# Fitting a nanobody to a clostridial SMI1/KNR4 protein

A tryptophan, set in a loop among acidic residues, was the landmark of the site on this SMI1/KNR4 family protein from Clostridium. Nearby lay a helix bearing phenylalanines and loops rich in proline.

Target sequence: MKNTIQEKLDKIEKILESDISLLALFSLEKKEENDDIINEVSKINKELAIIYQYSDIRFGEIEFWTEEDLFNEKQFNKLFYGVPQPEDWICIGEVQPYPLLFNKKTGIVNCVISEPGLECEIKEYVKLEQFIDEFVLGKRYFELGIDDEWYEFMEKNEII

Starting nanobody: QVQLQESGGGSVQAGGSLTLSCAASGYTFSIYVMGWFRQAPGKENEGVAAIIVSSGSTTYADSVKGRFTISRDNAKDTVYLRMNSLKPEDTAIYYCASSKSALFGPAKSTYWGQGTQVTVSS

Here is the predicted structure of the unmutated complex.
Amino acid sequence: MKNTIQEKLDKIEKILESDISLLALFSLEKKEENDDIINEVSKINKELAIIYQYSDIRFGEIEFWTEEDLFNEKQFNKLFYGVPQPEDWICIGEVQPYPLLFNKKTGIVNCVISEPGLECEIKEYVKLEQFIDEFVLGKRYFELGIDDEWYEFMEKNEII
Amino acid sequence: QVQLQESGGGSVQAGGSLTLSCAASGYTFSIYVMGWFRQAPGKENEGVAAIIVSSGSTTYADSVKGRFTISRDNAKDTVYLRMNSLKPEDTAIYYCASSKSALFGPAKSTYWGQGTQVTVSS
Repeated sequence: MKNTIQEKLDKIEKILESDISLLALFSLEKKEENDDIINEVSKINKELAIIYQYSDIRFGEIEFWTEEDLFNEKQFNKLFYGVPQPEDWICIGEVQPYPLLFNKKTGIVNCVISEPGLECEIKEYVKLEQFIDEFVLGKRYFELGIDDEWYEFMEKNEII
Repeated sequence: QVQLQESGGGSVQAGGSLTLSCAASGYTFSIYVMGWFRQAPGKENEGVAAIIVSSGSTTYADSVKGRFTISRDNAKDTVYLRMNSLKPEDTAIYYCASSKSALFGPAKSTYWGQGTQVTVSS
């Protein structure tokens, strides 16, 4: 049975509410109502609303940033990125410790897979909705090169 | 939790040198990157230099490259910013920062020092 992204997130949120010890593995906290932020990010791309409805969203080593983090990035973070045409990208989170970048023109997610200050190596993925569904909350999680218990949690709880 | 303490700020004439230090304490094993930011009056905070804890790799803002050197003493959990050929434009409050991620700025992952004043007179 295939769940929608929202069905997966709702399931995960309910499980965390019933067992707070799971904060060691993931966190997911819905924002108090804030239509302004969702409207603002939807002008960039409507798929961003998926992550911006939450004030805290972390699955294993994957974390997505809130409005404050996304729009208030310091100039220094730009110093670390050697990406071409940096004005086309926003940082939407990380696969710890490497930044996840969202291309404002194409909607495609990339990850900087090199250390800051070294030759920039970027891995291109897919559009954000598909990235969340197939990689973050799906069977392609292992393609991120992560060795944590998040995939097993998702299988056990029929998220995937 | 990480605590950062800066030292070494002060006043110097143009062309002079200063070395800043930043001692980290607490859960320092979680630190991925340490660096220096600065903020001049009326200006935005800007990155100056950073060093990756595990590899020792360094990076610098263009405005300081060739004049500033960041280094780290692993035994003391301390980073240094050696500033040579100082210019009046380098006058700012300098902040040490550490992060458990490749990014500075996200409040969840980054710790900041209190800042130390550097004043360079003409």

Numbering ran sequentially along each chain, without an antibody scheme. The binder's CDR3 reached the tryptophan, W65, while its CDR2 faced the target's F80, E115 and P116. Every structure and binding outcome was computed rather than measured. Each variant was made from the best design so far, the incumbent, and compared with it.

## A to K at position 50, T to I at 59, K to R at 100

The binder's A50 lay against the target's F76 and F80, T59 touched F80, and the K100 backbone hydrogen-bonded to Q96. Where these substitutions were made, predicted affinity slipped. No reliable pose emerged, and the starting design remained the incumbent. A long, charged lysine may have fitted poorly against the phenylalanines, though its effect was not isolated.

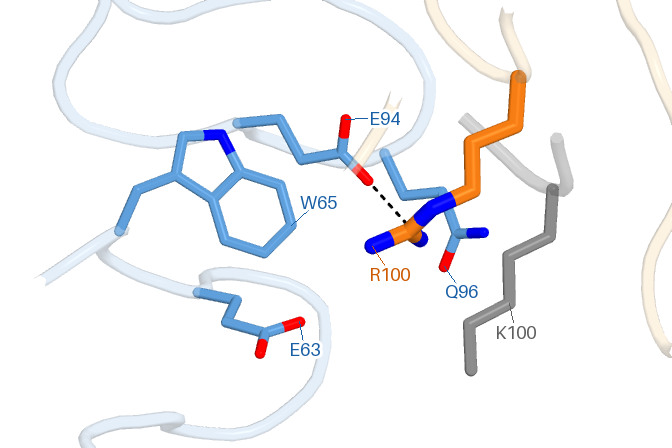
K to R at position 100 near the target's E63, W65, E94 and Q96, with the old side chain gray, the new one orange and target residues blue. Dashes in these pictures mark polar contacts in a single prediction; the text counts only contacts that most of the models share.

## A to Y at position 102

A102 in CDR3 touched the target's P116 and made a backbone-to-backbone hydrogen bond with P97. Owing to the tyrosine, the modelled complex strengthened, and this variant became the incumbent. The pose shifted, but the backbone bond survived. Y102 rested against P97, Y98, E115 and P116 and hydrogen-bonded to E115. Proline rings stack well with aromatics, so tyrosine probably covered surface that alanine could not reach.

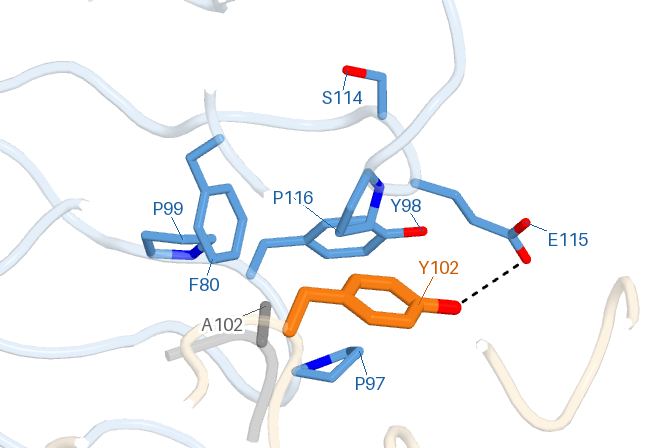
A to Y at position 102 beside the target's P97, Y98, E115 and P116.

## I to N at position 52

I52 in CDR2 leaned on the target's P116. Asparagine here was expected to lower affinity and was not retained. N52 traded that contact for a hydrogen bond to E115, and in the shifted pose the binder's S54 lost its own bond to E115. The polar gain apparently did not repay the lost packing and the rearrangement.

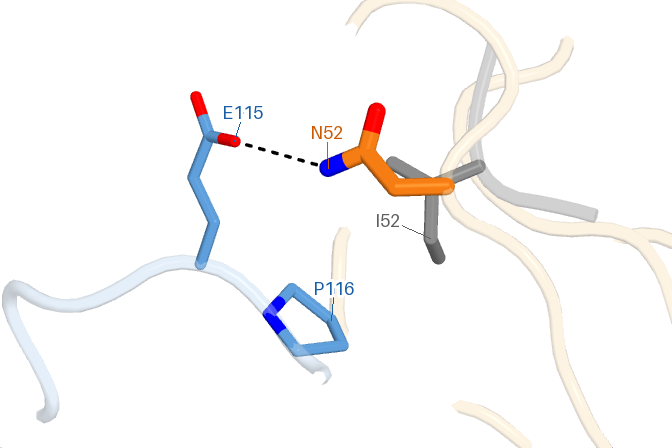
I to N at position 52 near the target's E115 and P116.

## I to D at position 52, T to V at 59, L to K at 103

The binder's I52 touched the target's P116, T59 grazed K78 and L79, and L103 nestled against W65, C91 and P99. These CDR2 and CDR3 substitutions greatly weakened predicted binding, left no credible pose and were discarded. Aspartate near E115 and lysine in a largely nonpolar recess were both plausible causes.

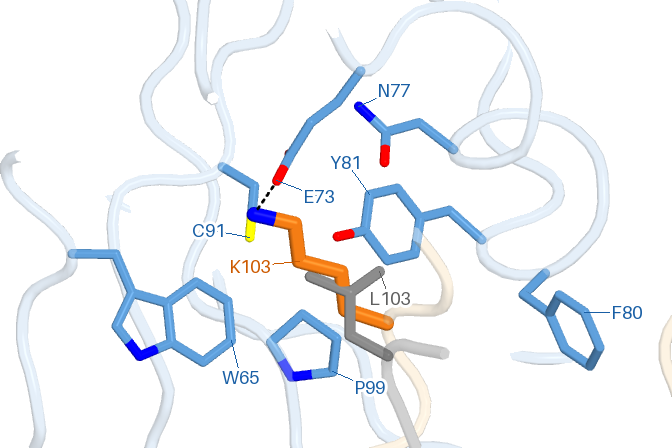
L to K at position 103 among the target's W65, Y81, C91 and P99.

## L to V at position 103, G to R at 105, A to H at 107

Of these CDR3 residues, only L103 had steady contacts, with the target's W65, C91 and P99. Where all three were replaced, predicted affinity climbed, giving a new incumbent. In a shifted pose, V103 met W65, E94 and P99, R105 lay along W65 and formed salt bridges with E63 and D69, and H107 touched E68. Arginine plausibly suited a tryptophan surrounded by acids, but the gain belonged to the set.

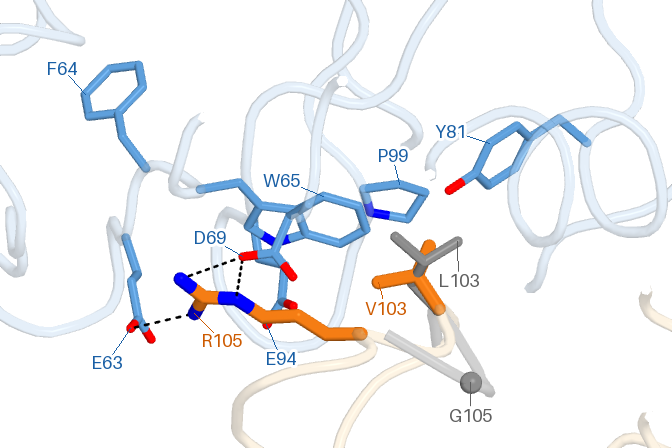
L to V at position 103 and G to R at 105 near the target's E63, W65, D69 and P99.

## S to H at position 54, Y to F at 102, F to Y at 104

The binder's S54 hydrogen-bonded to the target's E115, Y102 covered P97, Y98, E115 and P116, and F104 sat against F76 and F80. Owing to these substitutions, the modelled complex weakened sharply, and the incumbent stood. H54 found no lasting partner, F102 lost P116, and Y104 lost F80, although its backbone bonded to N77. Small changes to the rings may have loosened both patches at once.

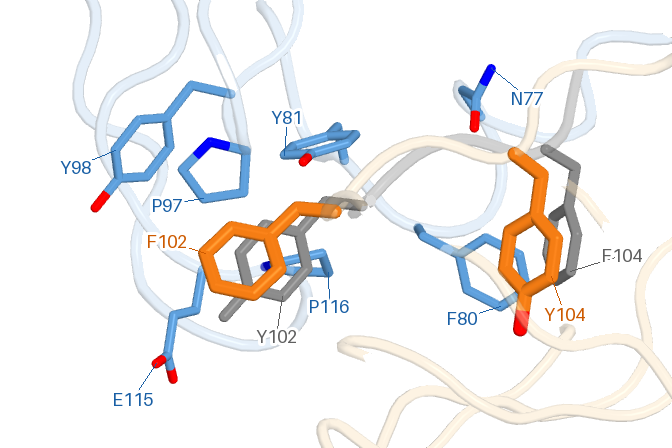
Y to F at position 102 and F to Y at 104 near the target's N77, F80, P97 and P116.

## K to V at position 100, V to H at 103, F to M at 104

In CDR3, the K100 backbone bonded to the target's Q96, V103 touched W65, E94 and P99, and F104 met F76 and F80. The substitutions were expected to lower affinity greatly and were dropped. The pose moved. V100 kept the backbone bond, but H103 retained only W65, and M104 made no consistent contact. Lost nonpolar packing at 103 and 104 was the likeliest cause.

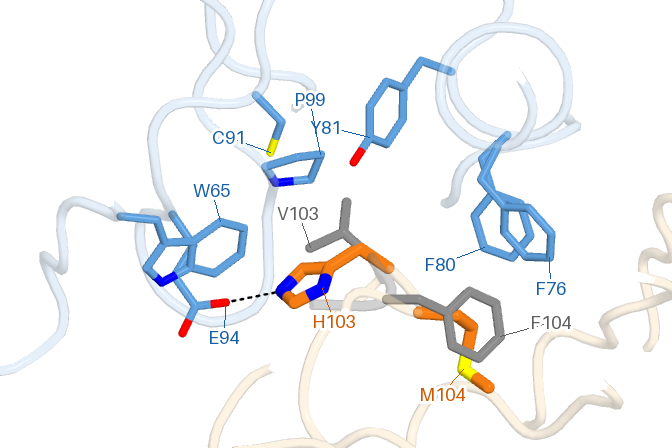
V to H at position 103 and F to M at 104 near the target's W65, F76, F80 and P99.

## Y to V at position 32

Y32 rested on the target's P97. This CDR1 substitution strengthened predicted binding and was carried forward. V32 still touched P97. Elsewhere, the binder's S101 gained contact with the target's E94, and framework W112 with K74, while K100 lost its bond to Q96. The smaller residue may have let the binder settle differently, but the contacts gave no clear explanation.

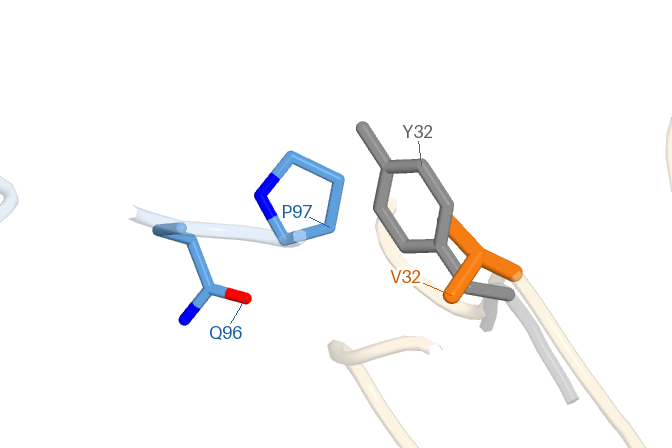
Y to V at position 32 beside the target's Q96 and P97.

## K to M at position 100, Y to H at 102, P to S at 106

The binder's K100 brushed the target's Q96 and P97, Y102 lay on P97 and Y98, and P106 touched W65, D69 and N72. Where these were replaced, predicted affinity fell steeply, so the incumbent stayed. M100 and H102 largely reproduced the old contacts, but S106 only skimmed D69 and N72, and neighbouring R105 and H107 lost interactions with D69. This stretch of CDR3 may have slackened, although no single substitution could be blamed.

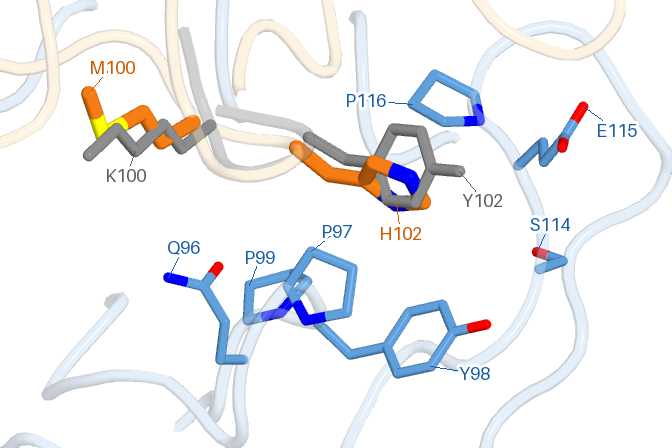
Y to H at position 102 and K to M at 100 near the target's Q96, P97 and Y98.

## F to K at position 104

F104 in CDR3 lay against the target's F76 and F80, its backbone bonded to N77. Owing to this substitution alone, the predicted complex weakened severely, and the variant was set aside. It had no dependable pose. A flexible, charged chain probably could not replace a flat, nonpolar ring against the target's phenylalanines.

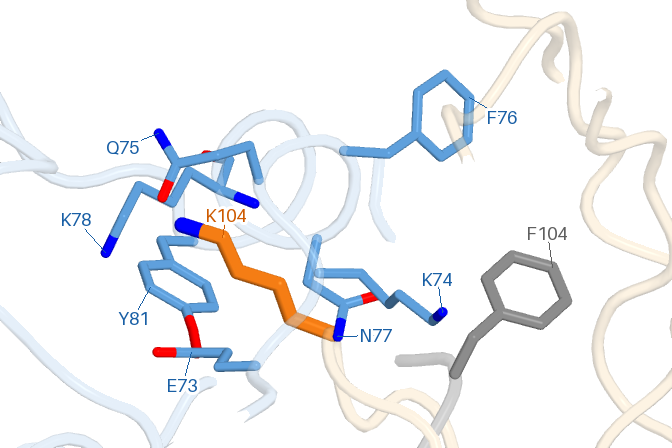
F to K at position 104, laid onto the earlier design's pose, near the target's K74, F76, N77 and Y81.

## S to P at position 101

The binder's S101 hydrogen-bonded to the target's E94 and touched P97. Proline here was expected to lower affinity drastically and was not kept. The variant could not be placed with confidence. Proline lacks both a hydroxyl and a backbone NH, and its ring may also have distorted the loop just before Y102.

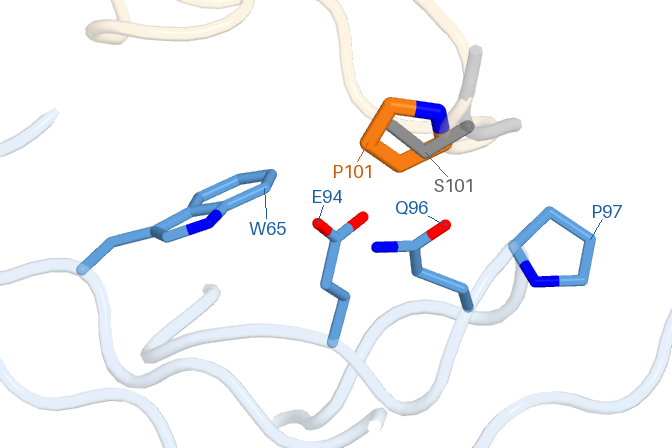
S to P at position 101 near the target's W65, E94, Q96 and P97.

## I to T at position 52, P to D at 106, K to R at 108

By now the binder's I52 only grazed the target's E115. P106 touched W65, D69 and N72, and K108 formed a salt bridge with E63. Together, these CDR2 and CDR3 substitutions strengthened predicted binding and produced a new incumbent. T52 hydrogen-bonded to E115 while touching P116, D106 paired with K74 despite lying near the like-charged E68, and R108 bridged to D56 and E63. Better polar matching may have helped, but the individual contributions were unresolved.

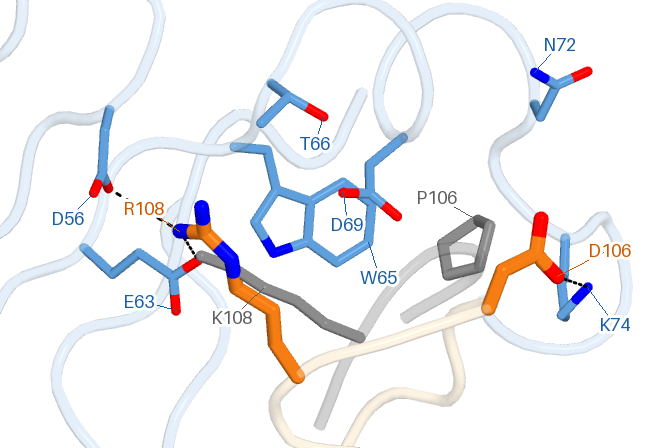
P to D at position 106 and K to R at 108 near the target's D56, E63, D69 and K74.

## S to A at position 57, Y to W at 102, F to Y at 104

The binder's S57 brushed the target's P116 and G117. Y102 spanned P97, Y98, E115 and P116, and F104 met F76 and F80. Where these substitutions were made, predicted affinity plunged, and the incumbent held. No trustworthy pose remained to inspect. The larger aromatics may have crowded their sites, and tyrosine at 104 had also featured in an earlier large loss.

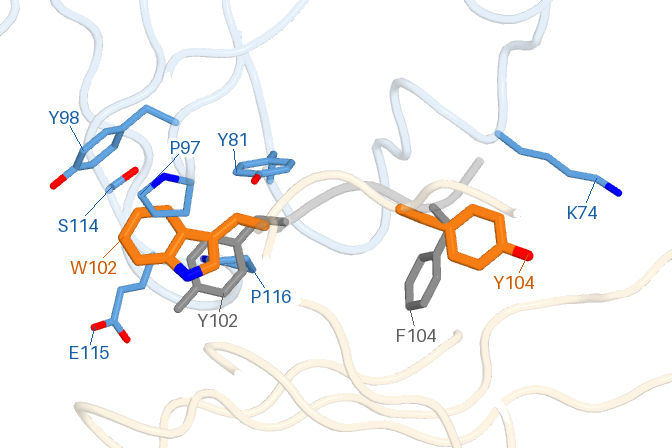
Y to W at position 102 and F to Y at 104 near the target's Y81, P97, Y98 and P116.

## R to T at position 108

R108 in CDR3 formed salt bridges with the target's D56 and E63. With threonine in its place, the modelled complex stayed about as strong as before, and the incumbent kept its arginine. T108 scarcely reached E63, and the binder's Y102 lost its hydrogen bond to E115. The salt bridges evidently added little, perhaps because water competed for those charges.

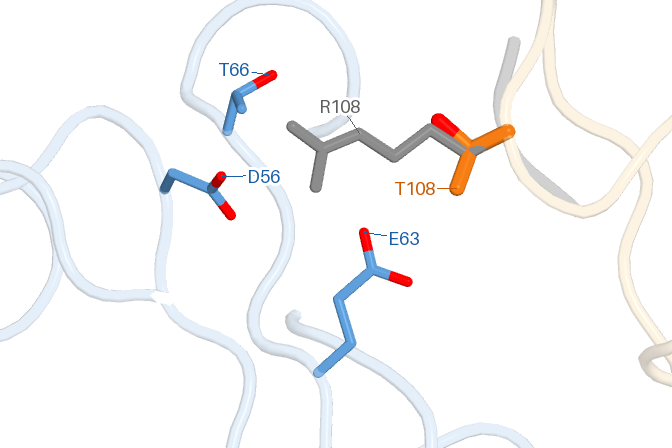
R to T at position 108 near the target's D56, E63 and T66.

## T to V at position 52

The binder's T52 hydrogen-bonded to the target's E115 and touched P116. Valine was expected to leave affinity essentially intact, and threonine was retained. V52, similar in shape but lacking the hydroxyl, rested against both residues. Taken with the asparagine variant, this suggested that a branched side chain able to pack here mattered more than a hydrogen bond.

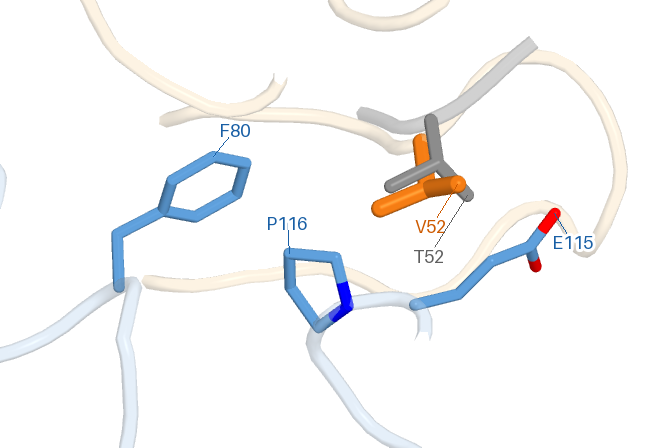
T to V at position 52 near the target's F80, E115 and P116.

## R to Y at position 105

R105 lay along the target's W65 and formed salt bridges with E63, D69 and E94. This CDR3 substitution weakened predicted binding and was not adopted. Y105 hydrogen-bonded to W65 and touched D69 and E73, while the binder's S101 lost contacts with E94, Q96 and P97. Although R108 picked up D69, a neutral ring apparently could not replace a positive charge amid these acids.

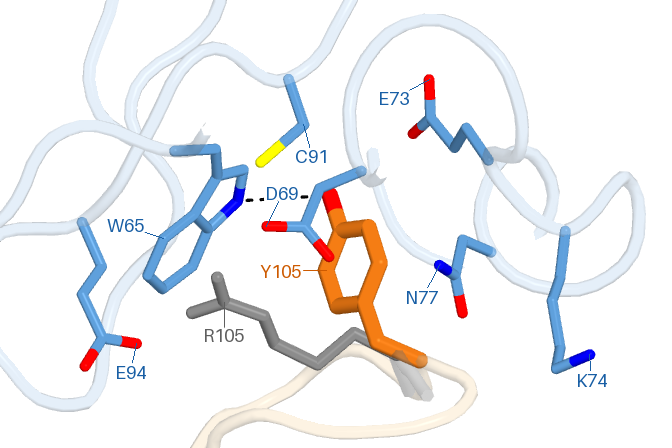
R to Y at position 105 near the target's W65, D69, E73 and E94.

## S to R at position 54

S54 in CDR2 hydrogen-bonded to the target's E115. Where arginine replaced it, predicted affinity was roughly preserved, leaving the incumbent unchanged. R54 made only glancing contact with E115 and no salt bridge. The serine's bond seemed dispensable, and an opposite charge nearby brought no evident benefit.

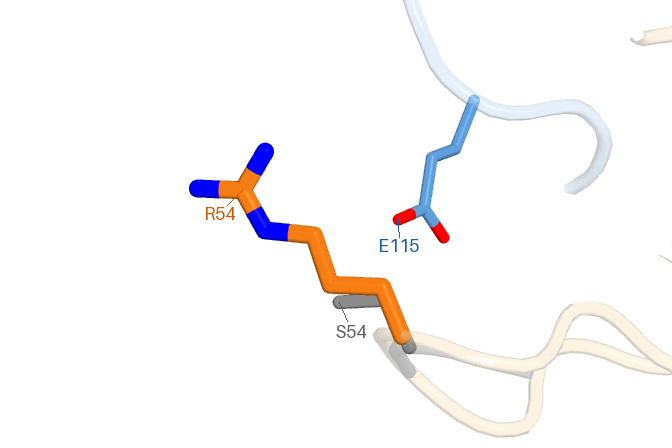
S to R at position 54 beside the target's E115.

## K to T at position 100, Y to F at 102, F to L at 104

The binder's K100 backbone bonded to the target's Q96, Y102 covered the P97 and P116 patch and bonded to E115, and F104 met F76 and F80. Owing to these substitutions, the modelled complex weakened greatly, and the incumbent remained. T100 added a bond to Q96, and F102 kept the packing without the E115 bond. L104 left both phenylalanines and merely brushed Q75, while S101 lost several contacts. The missing ring at 104 was the leading suspect, though it was not tested alone here.

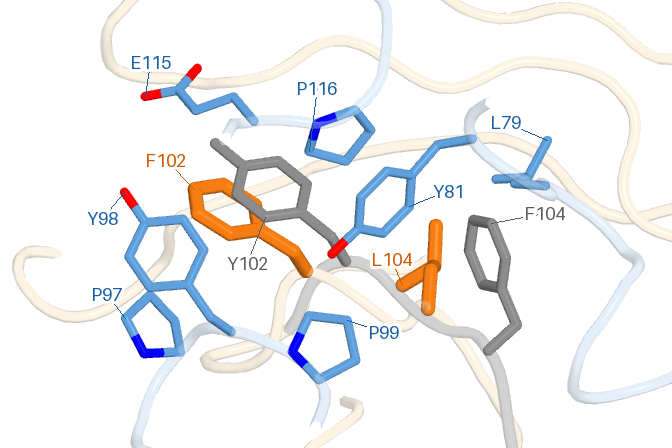
Y to F at position 102 and F to L at 104 near the target's Y81, P97, Y98 and E115.

## What the target asked of a binder

The best design combined V32, T52, Y102, V103, R105, D106, H107 and R108. It had a confidently modelled interface and was predicted to bind far better than the start.

Final nanobody: QVQLQESGGGSVQAGGSLTLSCAASGYTFSIVVMGWFRQAPGKENEGVAAITVSSGSTTYADSVKGRFTISRDNAKDTVYLRMNSLKPEDTAIYYCASSKSYVFRDHRSTYWGQGTQVTVSS

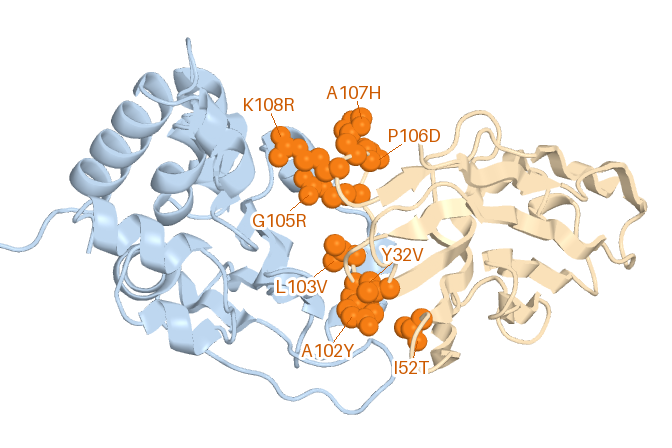
The whole final complex, with the target pale blue, the binder pale orange and side chains that differ from the start as orange spheres.

The predictions favored an interface carried by binder positions 101 to 105. They preferred serine at 101 beside the target's E94, tyrosine at 102 across P97, Y98 and P116, and an aliphatic residue at 103 against W65 and P99. They also favored phenylalanine at 104 against F76 and F80, and arginine at 105 among the acids around W65. Outside that stretch, valine did better than tyrosine at 32, and threonine or valine suited 52. Positions 54 and 108 each tolerated a very different side chain, while D106 and H107 were never tested alone.

The predictions disfavored proline at 101, lysine at 104, asparagine at 52 and tyrosine at 105. Every variant that replaced Y102 or F104 fared far worse, although most carried other substitutions too. Both rings were therefore best preserved, with positive charge directed toward the target's acids and away from its phenylalanines.